The site on this bacterial DUF433 domain-containing protein posed a mixed chemical problem. Its helices and loops placed nonpolar patches among acidic and basic side chains and exposed backbone, and any polar group that a binder buries needs a partner to replace the water it loses. All structures and outcomes described here were computed, and none was checked by experiment.

Target sequence: MLTIESINLITTDPAVRGGRPCIAGTGLRVIDIAMAALFHQRAPGEIAADYDLSLAEVHAALAYYYQYKEAMDADIRAVITSADALKAERIGSRGPSLLSR

Starting 89-residue minibinder: SDTLYYLTFAFLQQIMAEDDDIGPEDKEKIIAKNADKISSLVENGKYDEAIEVMINVLRNSKAASKMRPAEIRALATEIVKDLKWFNEQ

Predicted structure:
């Protein structure tokens, strides 16, 4: 008979990072790992060493990212969208930069 | 306008999103102060100092309450690398 085997390395918990998918037992989001791998083109072993994670945890995060890529990419883009909105509304005003005068 | 400042502000909003016990005006002041400091440090190539400021924000946030010190440092380092990359564009 077919048995489904689960890898229990990615969890969601409303009390952790707003319910975003995280590596189990940590506060590291899947998208935190995906950005390191994709944006900075870091190898999984390098990410594992830097974050003190297992290769299994890093690869689980990347597998989850690719499985739900559309939603994960939207979450990654949200910081840029927020920055653009803040700039357009000048919220949290810094004042003029001395370097730009 | 200062694109790096507002990008830093947006990252800090994500970090502090769950710190609901801080009033919205006080939260905005904390975010603005730290965004100014971090973005200025990045603009001046003082990346290690920017990382230490980011670590302090994370350490005091609810978002990092489940993170070990190594995870906090790695995440802070990655955010500063993102800011550096955007500043160099």
């Amino acid at each position: 008979m077919l048995t489904i085997e689960s890898i229990n390395l990615i969890t969601t918990d409303p009390a952790v990072r707003g319910g975003r998918p995280c590596i189990a037992g940590t506060g590291l989001r899947v998208i935190d790992i995906a950005m390191a791998a994709l944006f900075h083109q870091r190898a999984p072993g390098e990410i594992a060493a830097d974050y003190d994670l297992s290769l299994a945890e890093v690869h689980a995060a990347l597998a989850y990212y690719y499985q739900y890529k559309e939603a994960m990419d939207a979450d990654i883009r949200a910081v840029i969208t927020s920055a653009d909105a803040l700039k357009a509304e000048r919220i949290g005003s810094r004042g003029p930069s001395l370097l730009s005068r | 306008s200062d694109t790096l400042y507002y990008l830093t502000f947006a990252f800090l909003q994500q970090i502090m999103a769950e710190d609901d016990d801080i009033g919205p005006e006080d939260k905005e002041k904390i975010i603005a102060k730290n965004a100014d400091k971090i973005s200025s440090l990045v603009e001046n190539g003082k990346y290690d100092e920017a990382i230490e400021v980011m670590i302090n924000v994370l350490r005091n946030s609810k978002a990092a309450s489940k993170m070990r010190p190594a995870e906090i440092r790695a995440l802070a380092t990655e955010i500063v690398k993102d800011l550096k990359w955007f500043n160099e564009q």

Each candidate was made from the incumbent, the best design so far, and compared with it.

## Position 63

The first mutation was alanine 63 to glutamate, in a binder loop where alanine rested against the target's Arg17. The candidate underperformed in silico. Glu63 formed a salt bridge with Arg17, but the binder's Glu18 lost its hydrogen bonds to the target backbone at Arg17 and Gly18, probably a poor exchange.

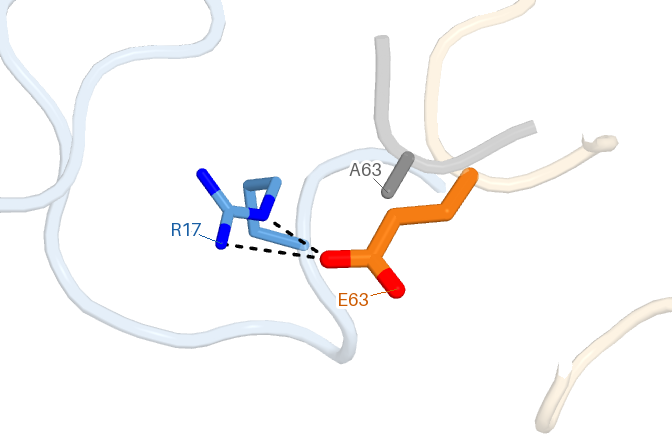
Alanine 63 (gray) to glutamate (orange), beside the target's Arg17 (blue). Throughout, dashed lines are the polar contacts of just the one model drawn; the discussion ignores those that don't recur across predictions.

## Position 2

In the binder's first helix, aspartate 2 to tyrosine replaced a salt-bridge partner of the target's Arg94. Predicted binding was greatly reduced, and no reliable pose emerged. Losing the negative charge near that arginine was a plausible cause.

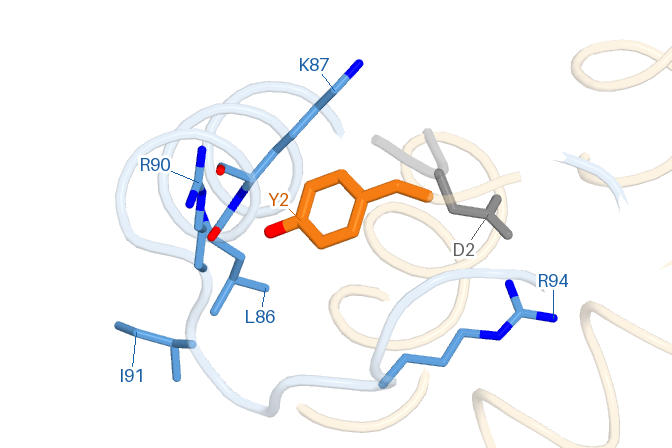
Aspartate 2 to tyrosine, overlaid on the incumbent's pose near the target's Lys87, Arg90 and Arg94.

## Position 68

Arginine 68 to lysine changed a loop residue that engaged the target's Asp52 through both a salt bridge and a hydrogen bond to its backbone. This candidate underperformed severely in silico and could not be placed with confidence. Lysine kept the charge, suggesting that the reach and hydrogen-bonding geometry of arginine's guanidinium group mattered.

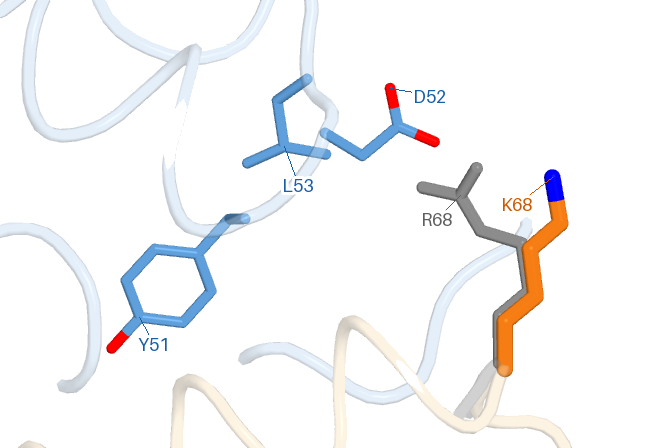
Arginine 68 to lysine, superimposed on the incumbent's pose by the target's Tyr51, Asp52 and Leu53.

## Position 67, tryptophan

Methionine 67 to tryptophan enlarged a loop residue lying against the target's Gly27. The modelled interface deteriorated sharply. Trp67 reached the target's Leu28 as well, but the binder's Glu18 lost contacts with the target's Arg17 and Gly18. The rigid ring may have fitted less easily than flexible methionine, shifting the binder.

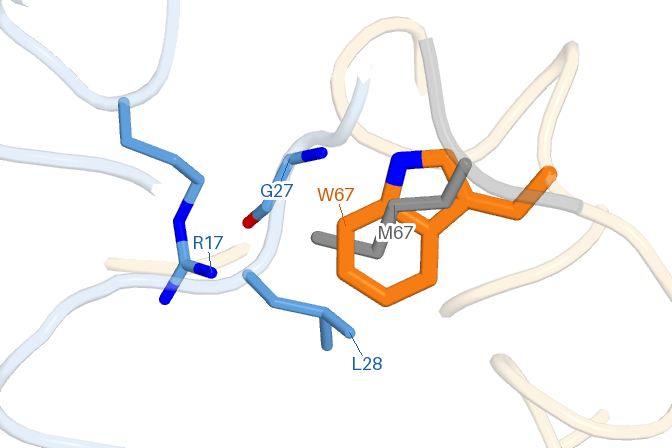
Methionine 67 to tryptophan, with the target's Arg17, Gly27 and Leu28.

## Position 67, threonine

Methionine 67 to threonine put a small polar residue at the same contact with the target's Gly27. Predicted binding was reduced. Thr67 hydrogen-bonded to the Gly27 backbone, which apparently did not compensate for methionine's pliable nonpolar packing.

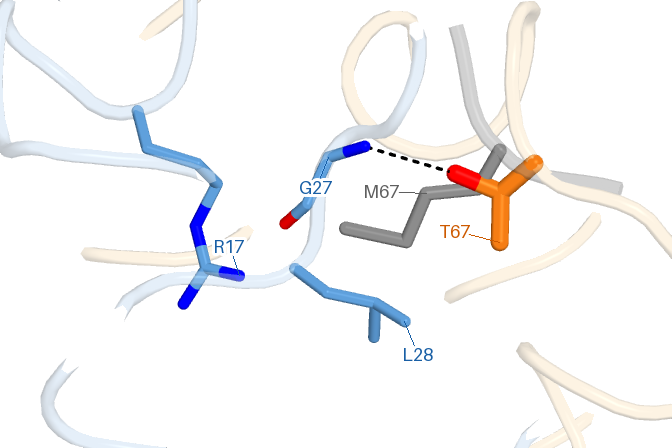
Methionine 67 to threonine, near the target's Arg17, Gly27 and Leu28.

## Position 3

Threonine 3 to tyrosine altered a first-helix residue hydrogen-bonded to the target's Lys87. Predicted binding was essentially unchanged, and the incumbent stayed. Tyr3 only grazed the target's Ile80, Ala83, Asp84 and Lys87, so the original hydrogen bond seemed dispensable.

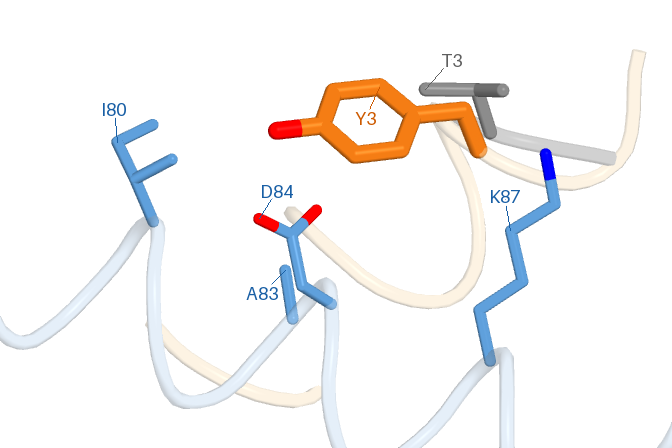
Threonine 3 to tyrosine, with the target's Ile80, Ala83, Asp84 and Lys87.

## Position 36

In the second helix, aspartate 36 to tryptophan replaced another acid paired with the target's Arg94. The candidate underperformed by a wide margin in silico, leaving its pose uncertain. The missing salt bridge, the added bulk or both could have been responsible.

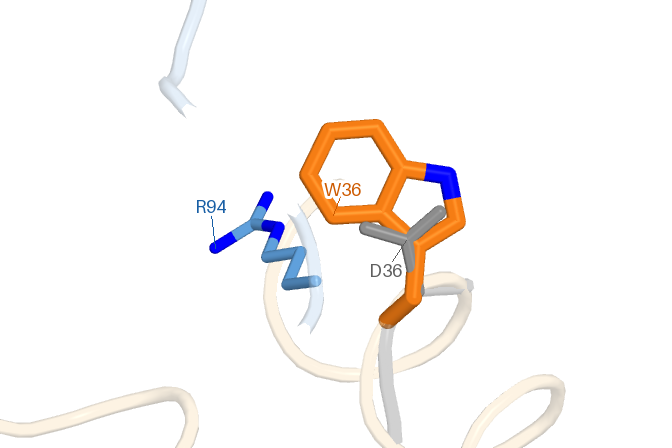
Aspartate 36 to tryptophan, overlaid on the incumbent's pose beside the target's Arg94.

## Positions 2 and 75

This candidate combined aspartate 2 to glutamine with leucine 75 to lysine. The aspartate had paired with the target's Arg94, while the leucine, in the fourth helix, lay against the target's Asp32. Predicted binding was much reduced, with no dependable pose. The result fitted a need for charge at position 2, but the two effects could not be separated.

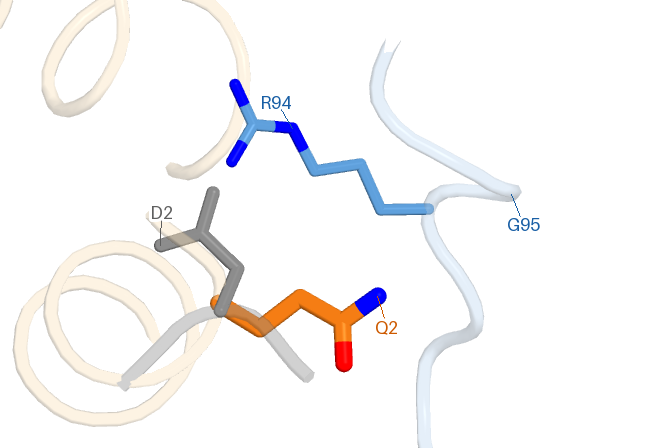
Aspartate 2 to glutamine, superimposed on the incumbent's pose near the target's Arg94 and Gly95.

## Position 78

Glutamate 78 to aspartate shortened a fourth-helix acid that touched the target's Ala36 and Tyr51, formed a salt bridge with Arg42 and sat near the like charge of Asp50. The candidate strongly outperformed the starting design in silico and became the incumbent.

Asp78 kept the salt bridge, hydrogen-bonded to Tyr51 and met the target's His40 through packing and a backbone hydrogen bond. The binder's Leu75 also gained contact with the target's Leu28. Removing one methylene probably eased repulsion from Asp50 while placing the carboxylate among better partners.

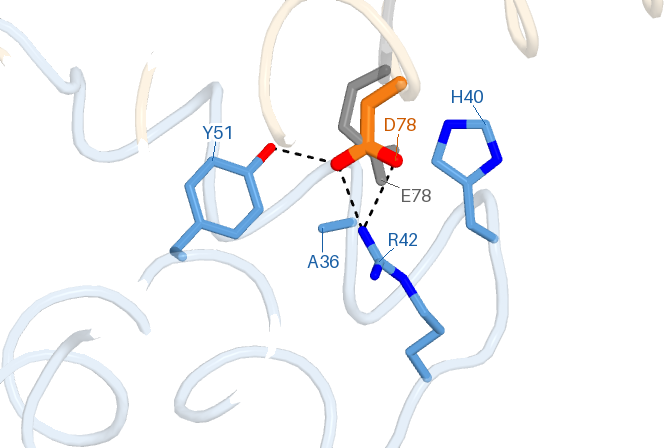
Glutamate 78 to aspartate, among the target's Ala36, His40, Arg42 and Tyr51.

## Position 75

Leucine 75 to lysine was next made alone, where leucine now touched the target's Leu28 and Asp32. The modelled interface deteriorated markedly. Lys75 formed a salt bridge with Asp32 but lost the Leu28 contact and approached the target's positively charged Arg29. Repulsion and poorer nonpolar packing likely outweighed the new ion pair.

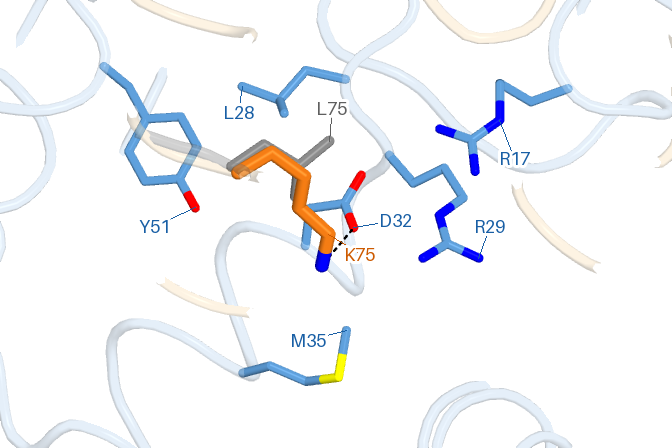
Leucine 75 to lysine, with the target's Leu28, Arg29 and Asp32.

## Positions 11 and 18

Phenylalanine 11 to isoleucine came together with glutamate 18 to asparagine. The first-helix phenylalanine had leaned on the target's Val79, and the loop glutamate had bonded to the target backbone at Arg17 and Gly18. Predicted binding was improved, and both mutations were carried forward.

Ile11 scarcely reached Val79, whereas Asn18 hydrogen-bonded to the target backbone at Pro14, Ala15, Arg17 and Gly18 and nestled against Ala15 and Val16. The binder's Gln14 also gained a hydrogen bond to the target's Arg29. An amide both donates and accepts hydrogen bonds, which may have suited this loop, although neither mutation was tested alone.

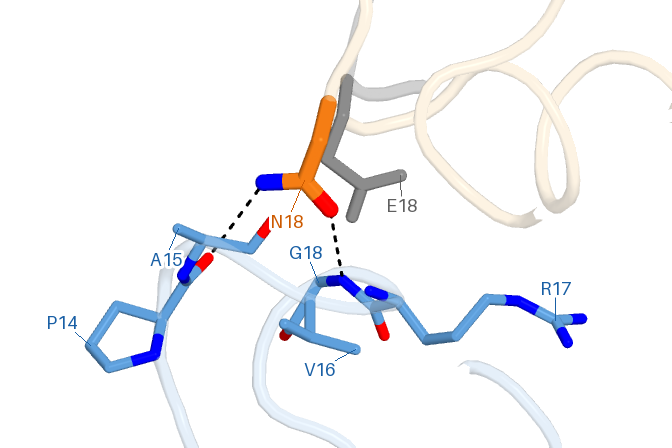
Glutamate 18 to asparagine, along the target loop from Pro14 to Gly18.

## Position 6

Tyrosine 6 to valine changed a first-helix residue that covered the target's Ala83, Leu86, Lys87 and Arg90. In silico the candidate underperformed heavily, and its placement was unresolved. Valine was presumably too short to span that helical surface, and it is also less favorable in helices.

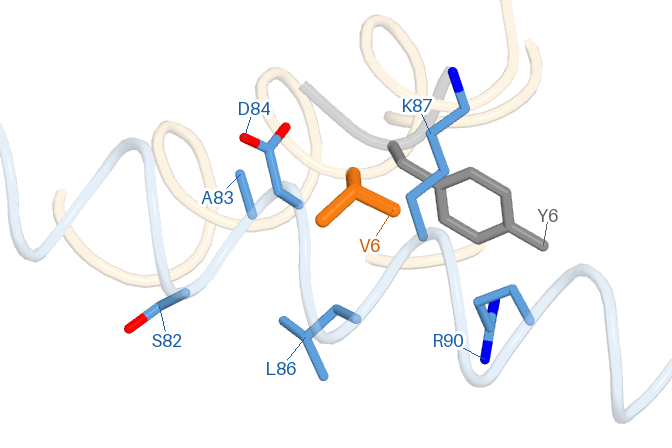
Tyrosine 6 to valine, with the target's Ala83, Leu86, Lys87 and Arg90.

## Position 18

Asparagine 18 to tyrosine exchanged the amide bonded to the target backbone between Pro14 and Gly18 for a ring. The modelled interface deteriorated. Tyr18 lay against the target's Arg17 and Gly18 without those hydrogen bonds, and the binder's Gln14 lost its bond to the target's Arg29. Packing appeared to be an inadequate substitute for polar pairing here.

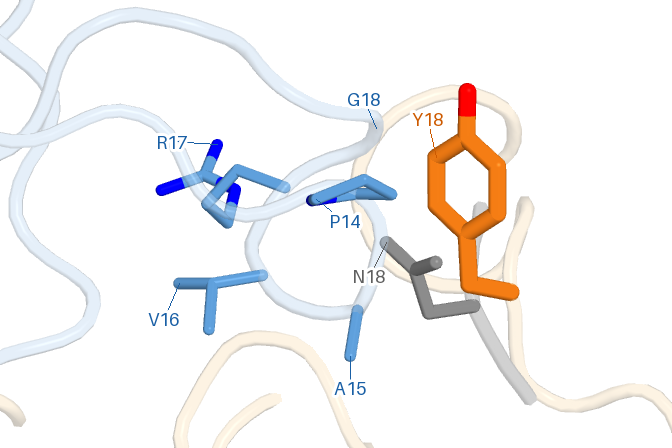
Asparagine 18 to tyrosine, beside target residues Pro14 through Gly18.

## Positions 6 and 82

Tyrosine 6 to glutamine was paired with aspartate 82 to valine. The tyrosine had covered the target helix around Leu86, and the fourth-helix aspartate had hydrogen-bonded to the target's His40. Predicted binding was drastically reduced, and no trustworthy pose was found. Loss of the ring could have sufficed, given the result with valine at position 6, so the contribution of Asp82 remained unknown.

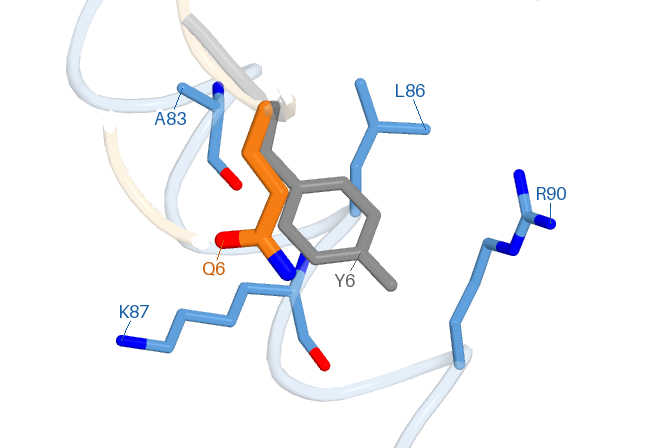
Tyrosine 6 to glutamine, overlaid on the incumbent's pose with the target's Ala83, Leu86, Lys87 and Arg90.

## Position 17

Alanine 17 to glutamine lengthened a loop residue that just brushed the target's Gly18. The candidate performed about as well as the incumbent in silico and was not retained. Gln17 made fuller contact with Gly18, apparently to little effect.

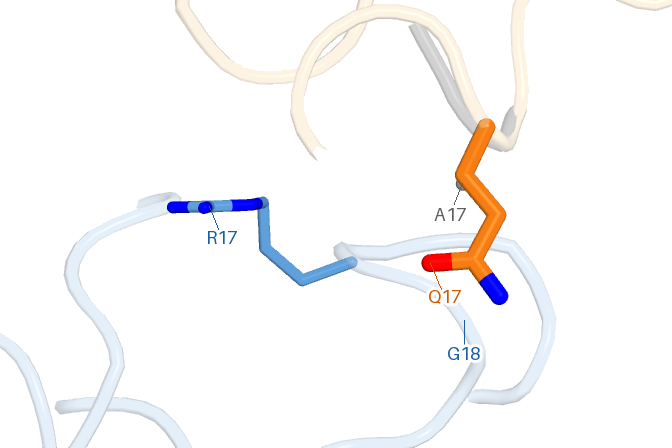
Alanine 17 to glutamine, near the target's Arg17 and Gly18.

## Position 74

In the fourth helix, alanine 74 to isoleucine enlarged a residue set against the target's Asp50 and Tyr51. The modelled interface deteriorated greatly. Ile74 touched the same residues, but the binder's Gln14 and Asn18 lost hydrogen bonds to the target's Arg29 and Arg17, respectively. The branched side chain may have nudged the binder out of alignment.

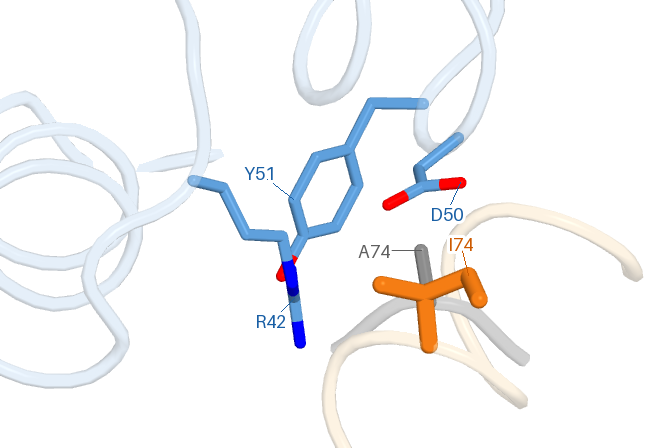
Alanine 74 to isoleucine, with the target's Arg42, Asp50 and Tyr51.

## Position 71

Glutamate 71 to glutamine neutralized a fourth-helix residue resting on the target's Leu28. This candidate outperformed the incumbent in silico and replaced it. Gln71 kept that contact and added hydrogen bonds to the target backbone at Tyr51 and Asp52, probably because its amide supplied a donor that glutamate lacked. The binder's Tyr5 also bonded to the target backbone at Gly92, although that had happened in underperforming candidates too.

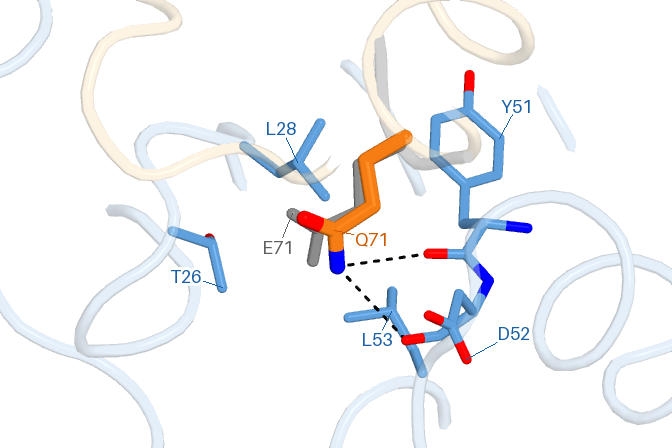
Glutamate 71 to glutamine, with the target's Leu28, Tyr51 and Asp52.

## What the predictions favored

The best design carried phenylalanine 11 to isoleucine, glutamate 18 to asparagine, glutamate 71 to glutamine and glutamate 78 to aspartate. It far outperformed the starting design in silico, and its interface was modelled with confidence.

Final sequence: SDTLYYLTFAILQQIMANDDDIGPEDKEKIIAKNADKISSLVENGKYDEAIEVMINVLRNSKAASKMRPAQIRALATDIVKDLKWFNEQ

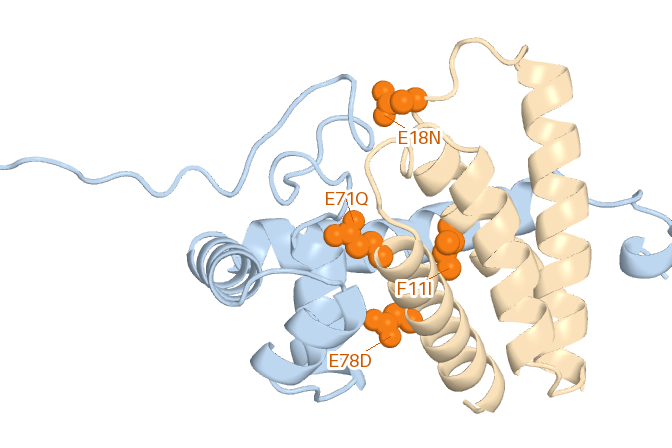
The final complex, with the target pale blue, the binder pale orange and the side chains that differ from the start as orange spheres.

Against the target's loops, the predictions favored neutral amides able to pair with backbone, at binder positions 18 and 71. They favored a short acid at 78 for the target's Arg42 and Tyr51, and arginine at 68 for its Asp52. Aspartates at 2 and 36 were preferred near the target's Arg94, although only Asp36 kept that salt bridge in the final model. Packing was best served by an aromatic ring at 6, flexible methionine at 67, small alanine at 74 and leucine at 75, while positions 3 and 17 tolerated the changes tried.

The models disfavored added bulk at 67 or 74, a ring at 18, loss of the ring at 6, and new salt bridges that came at the cost of backbone hydrogen bonds or brought like charges together, as at 63 and 75.